Substitutions in a minibinder against 3-dehydroquinate dehydratase

The surface covered by this binder was a mostly greasy patch on 3-dehydroquinate dehydratase from Nitrosomonas eutropha, an enzyme that acts on 3-dehydroquinate by removing water. The patch combined the exposed edge of a strand, the loops beside it and a helix near the end of the chain. Valine, isoleucine, leucine and phenylalanine gave it its nonpolar character, while an arginine and a glutamine added polarity near the rim.

Target sequence: MVAKILVVHGPNLNLLGRREPSIYGHTTLEDINRNLVAKAQAASVVLDTFQSNAEHELIDRVQEAMNDGTGFIIINPAALTHTSIALRDALAATNLPFVEIHLSNIYAREHFRHTSYFSDIAVGVISGLGAAGYELALQFALARQ

Starting binder sequence: MRRDFKFHIHPADDDDDFDDDDDDDDGGARRFLLIVEDDDGSTTEVTFFSLDEAIEFLLRLPR

A model of the two together, with the target as the first chain:
């Protein structure tokens, strides 16, 4: 049995492709999700996506991964990167490996050292690659199956 | 077997304002810095010019 992959998108990512296209391009979150599902399906892996602006919904969805056959998480916590101990603790409680995604390069300003609650427990951090970061994370997750 | 590693990938910033003598040229090619940290704290840093190369490197890491 091949484990599922869960992709979690934090607050405001549902606006991708509509806001600040000069920074993030015109790719929508729907485009990203569709591409990831299709690539996982080509590898015979079920991939689920979830986006919410509500922290508790993200926490609840991450907790469900403990019981629904998920074996890897890809998460872009958005602004919760800098504030949410609760979401961090939910990820830690799953004992599932996860990759942390940021669309912009947060490392250029060194603030990530003081502000990410996820990077110390993530198996990888990908930043500044835009939508391509999700594809890289997917390829890594598929290879670890 | 426990083979834990952590990786970081991001565009490579030279962050060398003193060496930016190519004017407004961003170096042309986009570079990606990959940092891999092993269980024992040792690190490997590699620069790639294509995402495909970075993917291939990551996929060859031991499990």

The binder was a minibinder of 63 residues. Its first strand lay along the target's edge strand, where the backbones of binder Phe7 and Ile9 paired with target Val123, Val125 and Ser127. The side chain of Phe7 sat among target Val99, Val123, Gly124, Ile126 and Phe140. The binder's helix lay over the target's helix, with Ile55 against Leu136 and Gln139, Leu58 against Phe140 and Leu59 against Ala143.

All structures here were modelled, and every shift in binding was a computed estimate, not a laboratory measurement. Each trial altered the best design so far, called the baseline.

Trial 1 made three substitutions: Phe7 to Leu in the first strand, Leu58 to Phe in the helix and Arg63 to Lys near the end of the chain. Swapping them in gave what was predicted to be a much weaker binder, so the baseline stayed as it was. Before the change, Phe7 filled the nonpolar patch, Leu58 touched target Phe140, and Arg63 bonded to the backbone of Ala143 while lying close to the like-charged Arg144. The altered complex could not be modelled reliably, so its new contacts are unknown. Leucine is smaller than phenylalanine and may have filled the patch less well, but the three effects cannot be separated.

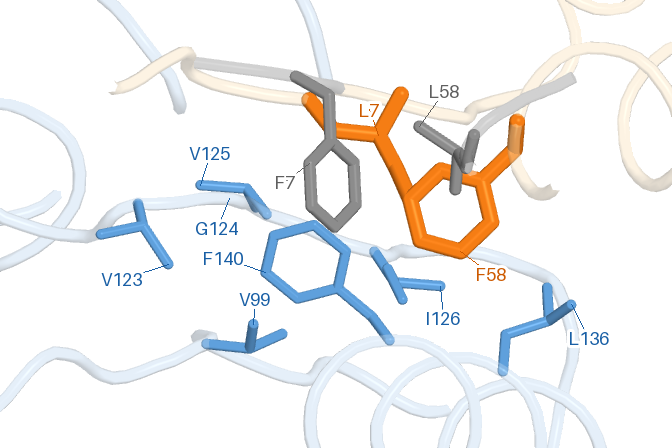
Phe7 to Leu and Leu58 to Phe, with the old side chains in gray, the new ones in orange and target residues including Val99, Ile126, Leu136 and Phe140 in blue. Throughout, dashed lines are the polar contacts of just the one model drawn; a bond that most other predictions lack is treated as absent in the text.

Trial 2 tested Ile9 to Phe, also in the first strand. With it in place, binding to the target was predicted to be weaker than for the baseline, which was kept. The backbone pairing with target Val125 and Ser127 survived, and the new ring touched Leu129 as well as Leu136. Elsewhere, Lys6 lost its hydrogen bond to the backbone of Ser119, and Arg63 moved away from Arg144. The larger ring may have been accommodated only at the expense of these neighbors.

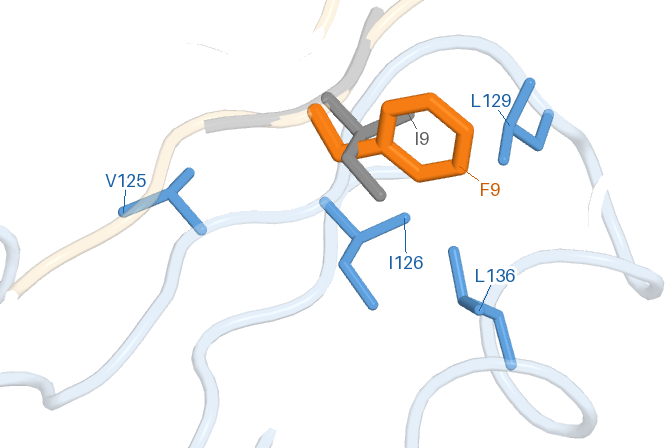
Ile9 to Phe, beside target Val125, Ile126, Leu129 and Leu136.

Trial 3 tested Pro11 to Ser, at the end of the first strand. Once it was introduced, the modelled interaction weakened, and the baseline was retained. Pro11 had rested against target Asn105, Gly128 and Leu129. Serine is smaller and more polar, but its placement was too uncertain to show which contacts remained, so the loss has no clear structural explanation.

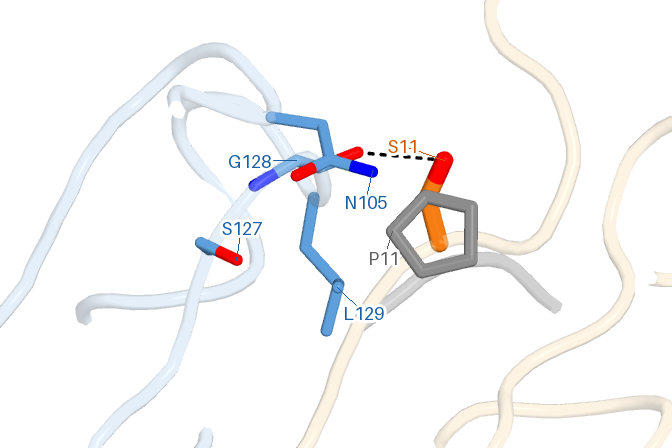
Pro11 to Ser, near target Asn105, Ser127, Gly128 and Leu129.

Trial 4 tested Phe18 to Ile, in the long acidic loop. With this substitution, the predicted affinity held about steady, and the baseline did not change. Neither side chain had a lasting contact with the target. Lys6 lost its bond to the backbone of Ser119, with no clear effect on the prediction. The distance of residue 18 from the target probably explains the small response.

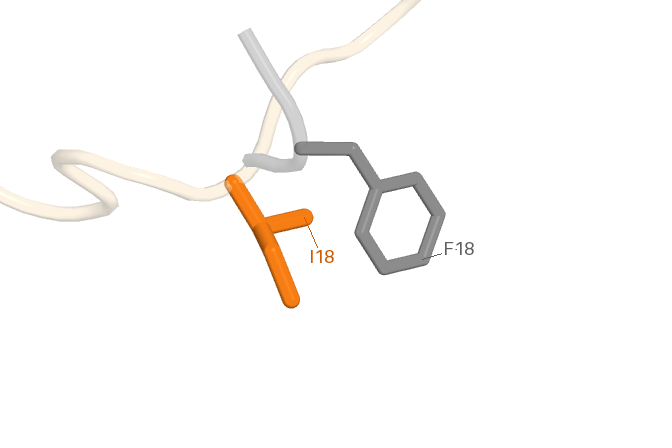
Phe18 to Ile, with the old binder laid onto the new pose and no target residue close enough to be drawn.

Trial 5 combined Arg3 to Asp near the start of the chain, His8 to Thr in the first strand and Ile55 to Met in the helix. Swapping in all three gave a stronger binder by prediction, and this design became the new baseline. Residue 3 had no steady contact before or after. His8 had touched target Tyr107 and Val125, whereas Thr8 only grazed Val125. Met55 kept Leu136 and Gln139 and added Phe140, as its longer, flexible side chain might allow. Nearby, His10 met Ser127, and Leu51 met Leu129 and Leu136. The gain belongs to the set, since no substitution was tested alone.

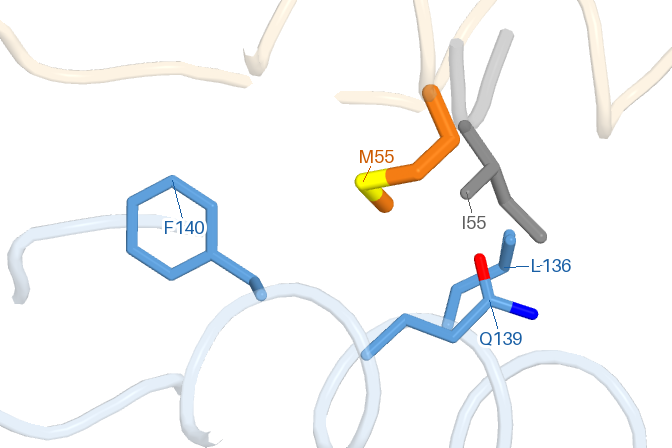
Ile55 to Met, beside target Leu136, Gln139 and Phe140.

Trial 6 returned to the helix with Met55 to Glu. With it in place, binding to the target was predicted to be stronger than for the baseline, and the substitution was carried forward. Glu55 kept its contacts with target Leu136 and Gln139 but gave up Phe140. Leu59 shifted from Ala143 toward Gln139, and Leu51 lost Leu136. Glutamate has a fairly long chain with a charged end, which may have suited a site that includes polar Gln139 as well as nonpolar Leu136.

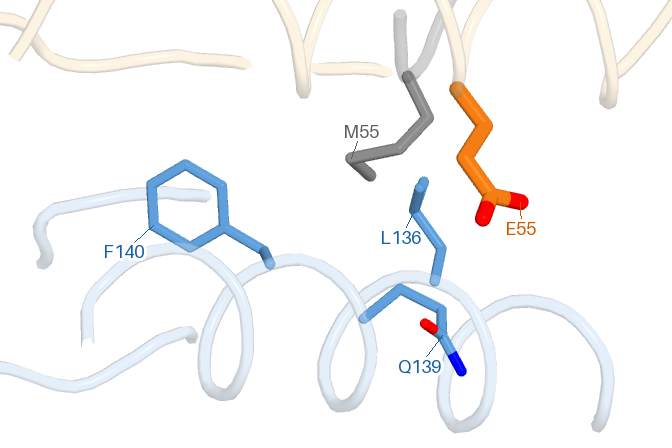
Met55 to Glu, beside target Leu136, Gln139 and Phe140.

Trial 7 tested Glu55 to Ala at the same position. Once it was introduced, the predicted interaction weakened greatly, and Glu55 stayed in the baseline. Alanine made only marginal contact with target Leu136 and Gln139. Leu58 lost Phe140, and Leu59 exchanged Gln139 and Phe140 for Ala143. Alanine's short side chain, with no polar end, probably could not replace what glutamate supplied.

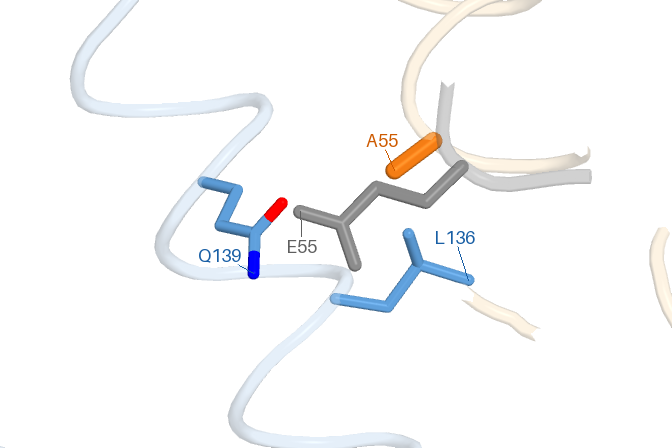
Glu55 to Ala, beside target Leu136 and Gln139.

Trial 8 tested Thr43 to Ile, in the binder's third strand. With this substitution, the affinity was predicted to hold about steady, so the baseline was unchanged. Neither threonine nor isoleucine had a steady contact with the target. The extra nonpolar bulk was probably too remote to matter directly.

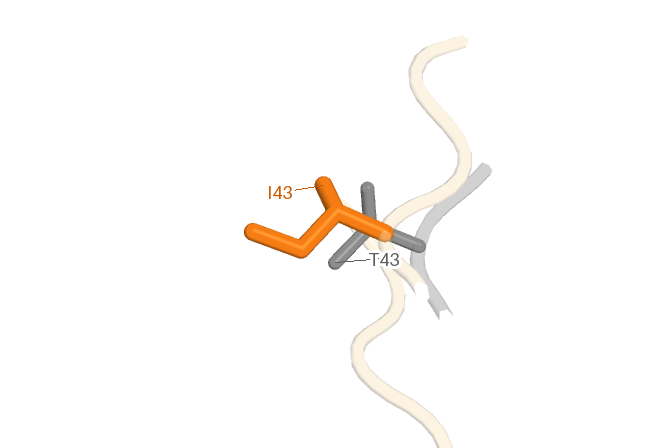
Thr43 to Ile, with no target residue close enough to be drawn.

Trial 9 tested Pro62 to Leu, at the far end of the helix. Swapping it in gave a binder that was predicted to be stronger, and Leu62 joined the baseline. Pro62 had made only slight contact with target Arg144. Leu62 rested against Phe140, Ala143 and the side chain of Arg144, although Arg63 lost its own contact with Arg144. The added nonpolar contact with Phe140 and Ala143 is a likely reason for the gain.

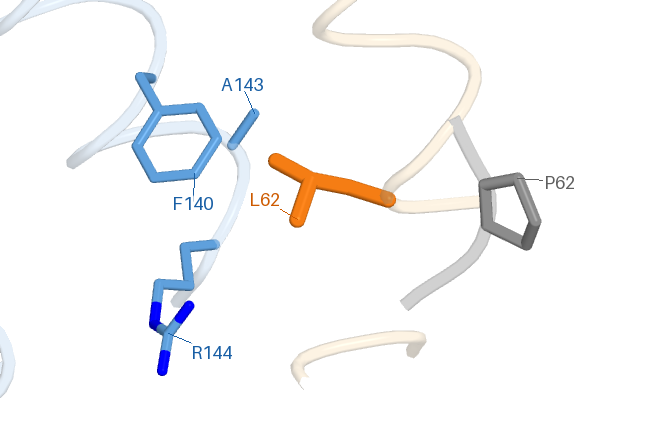
Pro62 to Leu, beside target Phe140, Ala143 and Arg144.

Trial 10 tested Asp17 to Pro, in the acidic loop. With it in place, predicted binding was about the same as for the baseline, which was kept. Neither residue had a steady contact with the target. Removing one negative charge here had no clear effect, perhaps because the loop lay away from the interface.

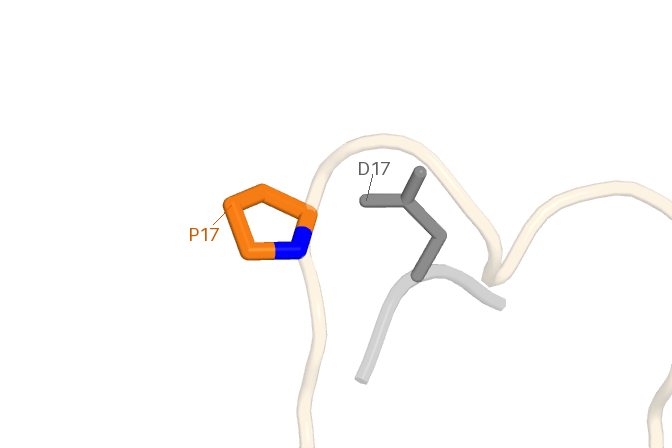
Asp17 to Pro, with the old binder laid onto the new pose and no target residue close enough to be drawn.

Trial 11 tested Arg30 to Gln, in the loop before the second strand. Once it was introduced, the modelled interaction persisted with little change, and Arg30 remained in the baseline. The arginine side chain had bonded to the backbone of target Gly128, while Gln30 had no steady contact. That hydrogen bond therefore seems to have contributed little to the prediction.

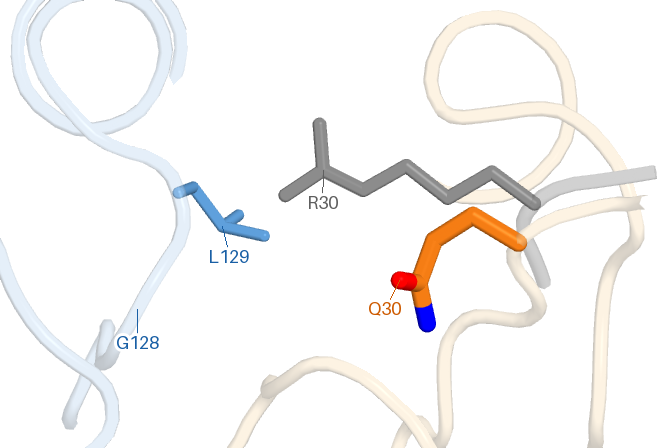
Arg30 to Gln, near target Gly128 and Leu129.

Trial 12 tested Phe18 to Ile again, now in the improved baseline. The predicted affinity again held about steady, and the baseline stayed put. As before, neither side chain had a steady target contact. The earlier reading, that this site was too remote to have much influence, still fitted.

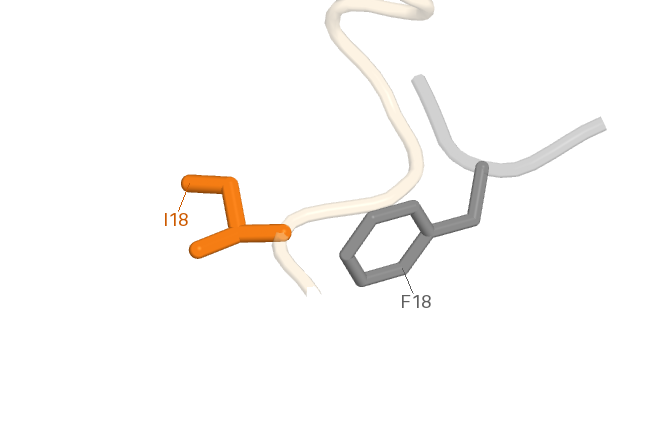
Phe18 to Ile in the newer baseline, with the old binder laid onto the new pose and no target residue close enough to be drawn.

Trial 13 changed three first-strand residues: Lys6 to Tyr, Thr8 to Leu and Ile9 to Val. Swapping them in gave a much weaker binder by prediction, and none was kept. Tyr6 replaced the lysine's bond to the Ser119 backbone with contacts at Gly124 and Val125. Leu8 kept Val125 and added Phe112, while Val9 kept its backbone pairing but lost Leu129. Asp3 even gained a salt bridge with Arg144. Valine's smaller side chain may have contributed to the loss, but the trio does not show which substitution was responsible.

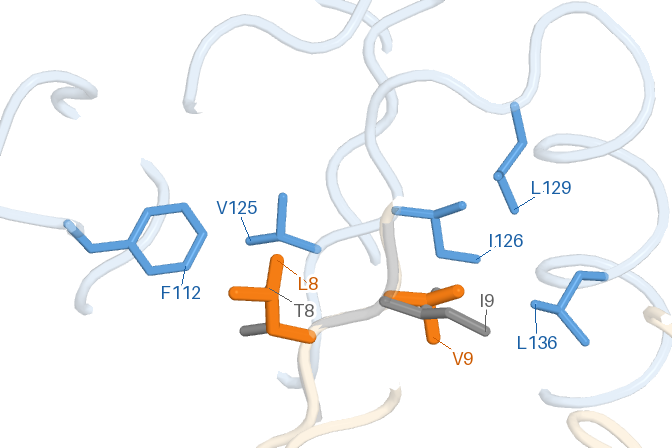
Ile9 to Val and Thr8 to Leu, beside target Phe112, Val125, Ile126, Leu129 and Leu136.

Trial 14 combined Pro11 to Gly, Ala12 to Leu and Asp17 to Pro. With all three in place, binding was predicted to be about the same as for the baseline, which was retained. Gly11 gave up the proline's packing but formed a backbone hydrogen bond with Ser127. Leu12 only grazed Asn105, and residue 17 remained without a steady contact. His10 gained a hydrogen bond to Ser127, while Ile9 lost its packing on Ile126, Leu129 and Leu136. The new hydrogen bonds may have offset the lost nonpolar contact.

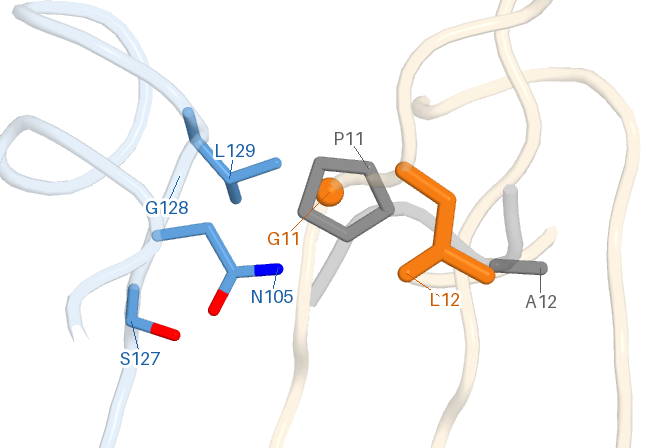
Pro11 to Gly and Ala12 to Leu, near target Asn105, Ser127, Gly128 and Leu129.

Trial 15 combined Asp17 to Pro and Asp22 to Met in the acidic loop with Glu37 to Ile in the second strand. Once they were introduced, the predicted interaction persisted largely unaltered, and the baseline was kept. None of the three positions had a steady target contact before or after. Their lack of direct contact probably explains why losing three negative charges made so little difference.

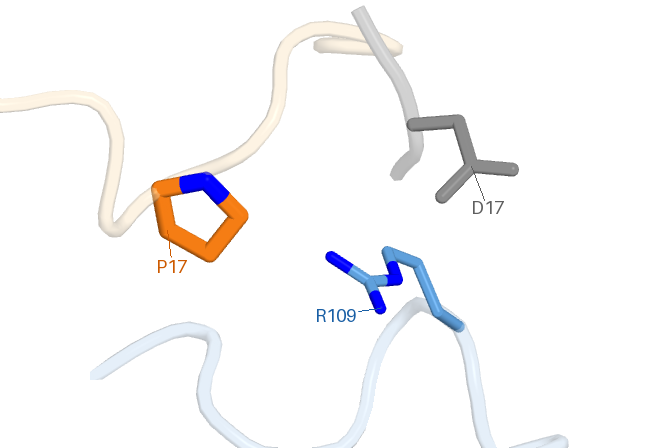
Asp17 to Pro, with the old binder laid onto the new pose and target Arg109 drawn.

Trial 16 tested Asp16 to Ala, in the same loop. With this substitution, the predicted affinity held about steady, and the baseline did not change. Neither aspartate nor alanine had a steady contact with the target, so this charge also appeared to have little direct role.

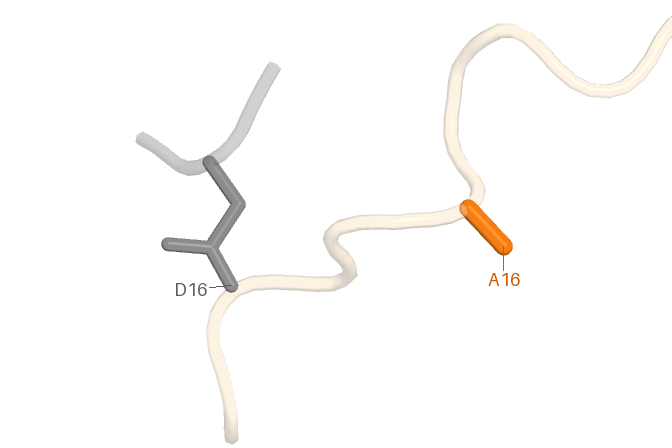
Asp16 to Ala, with the old binder laid onto the new pose and no target residue close enough to be drawn.

Trial 17 combined Phe7 to Trp, Phe32 to Tyr and Glu55 to Ser. Swapping them in gave a binder predicted to perform about as well as the baseline, which was retained. Trp7 kept the backbone pairing and most of the nonpolar contacts, added Leu136 and bonded through its side chain to the backbone of Val123. Tyr32 still touched Leu129. Ser55 only grazed Leu136 and Gln139, and Leu58 lost Phe140. Gains around Trp7 may have balanced losses around Ser55, but the trial did not isolate either.

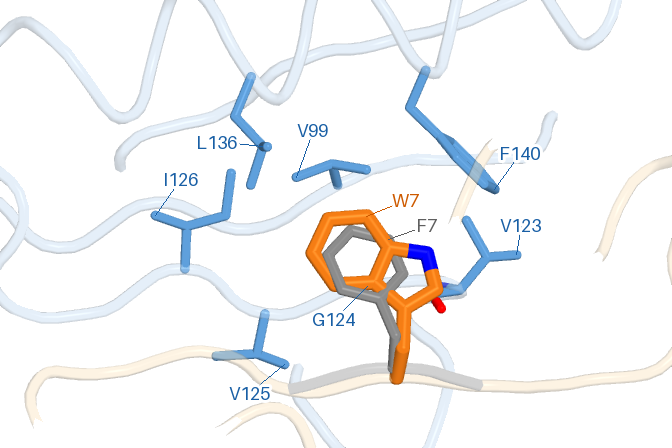
Phe7 to Trp, beside target Val99, Val123, Gly124, Val125, Ile126, Leu136 and Phe140.

The best design overall was the baseline established in trial 9, predicted to bind far better than the starting design. It carried Asp3, Thr8, Glu55 and Leu62.

Final binder sequence: MRDDFKFTIHPADDDDDFDDDDDDDDGGARRFLLIVEDDDGSTTEVTFFSLDEAEEFLLRLLR

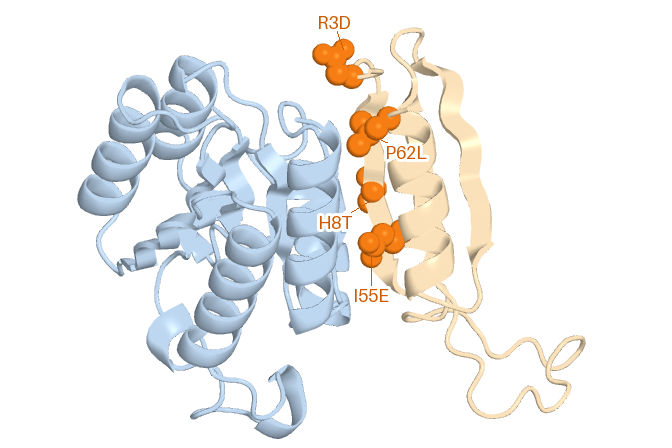
The whole final complex, with the target in pale blue, the binder in pale orange and the side chains that differ from the start as orange spheres.

Taken together, the predictions favored a binder that laid a strand along the target's edge and a helix over Leu136, Gln139, Phe140, Ala143 and Arg144. At binder position 7, they favored a large aromatic side chain: phenylalanine served well and tryptophan was tolerated in combination, while leucine appeared only in a losing set. At position 9, isoleucine was the safest choice, since phenylalanine weakened predicted binding and valine belonged to a much weaker trio. Position 11 was less clear, because serine did worse alone but glycine was tolerated alongside other changes.

On the helix, position 55 favored glutamate over methionine, and alanine there was costly. Serine was tolerated only in a combined trial, so it is not a proven substitute. Position 62 favored leucine, which could reach Phe140 and Ala143. Asp3 and Thr8 arrived in a successful set, but their separate value remains unknown. The bond from Arg30 seemed dispensable, and substitutions at loop positions 16, 17 and 18 brought no clear gain. The predictions therefore favor keeping the nonpolar contacts of the strand and the end of the helix, giving position 55 a side chain with both reach and a polar end, and avoiding cuts to either without a compensating contact.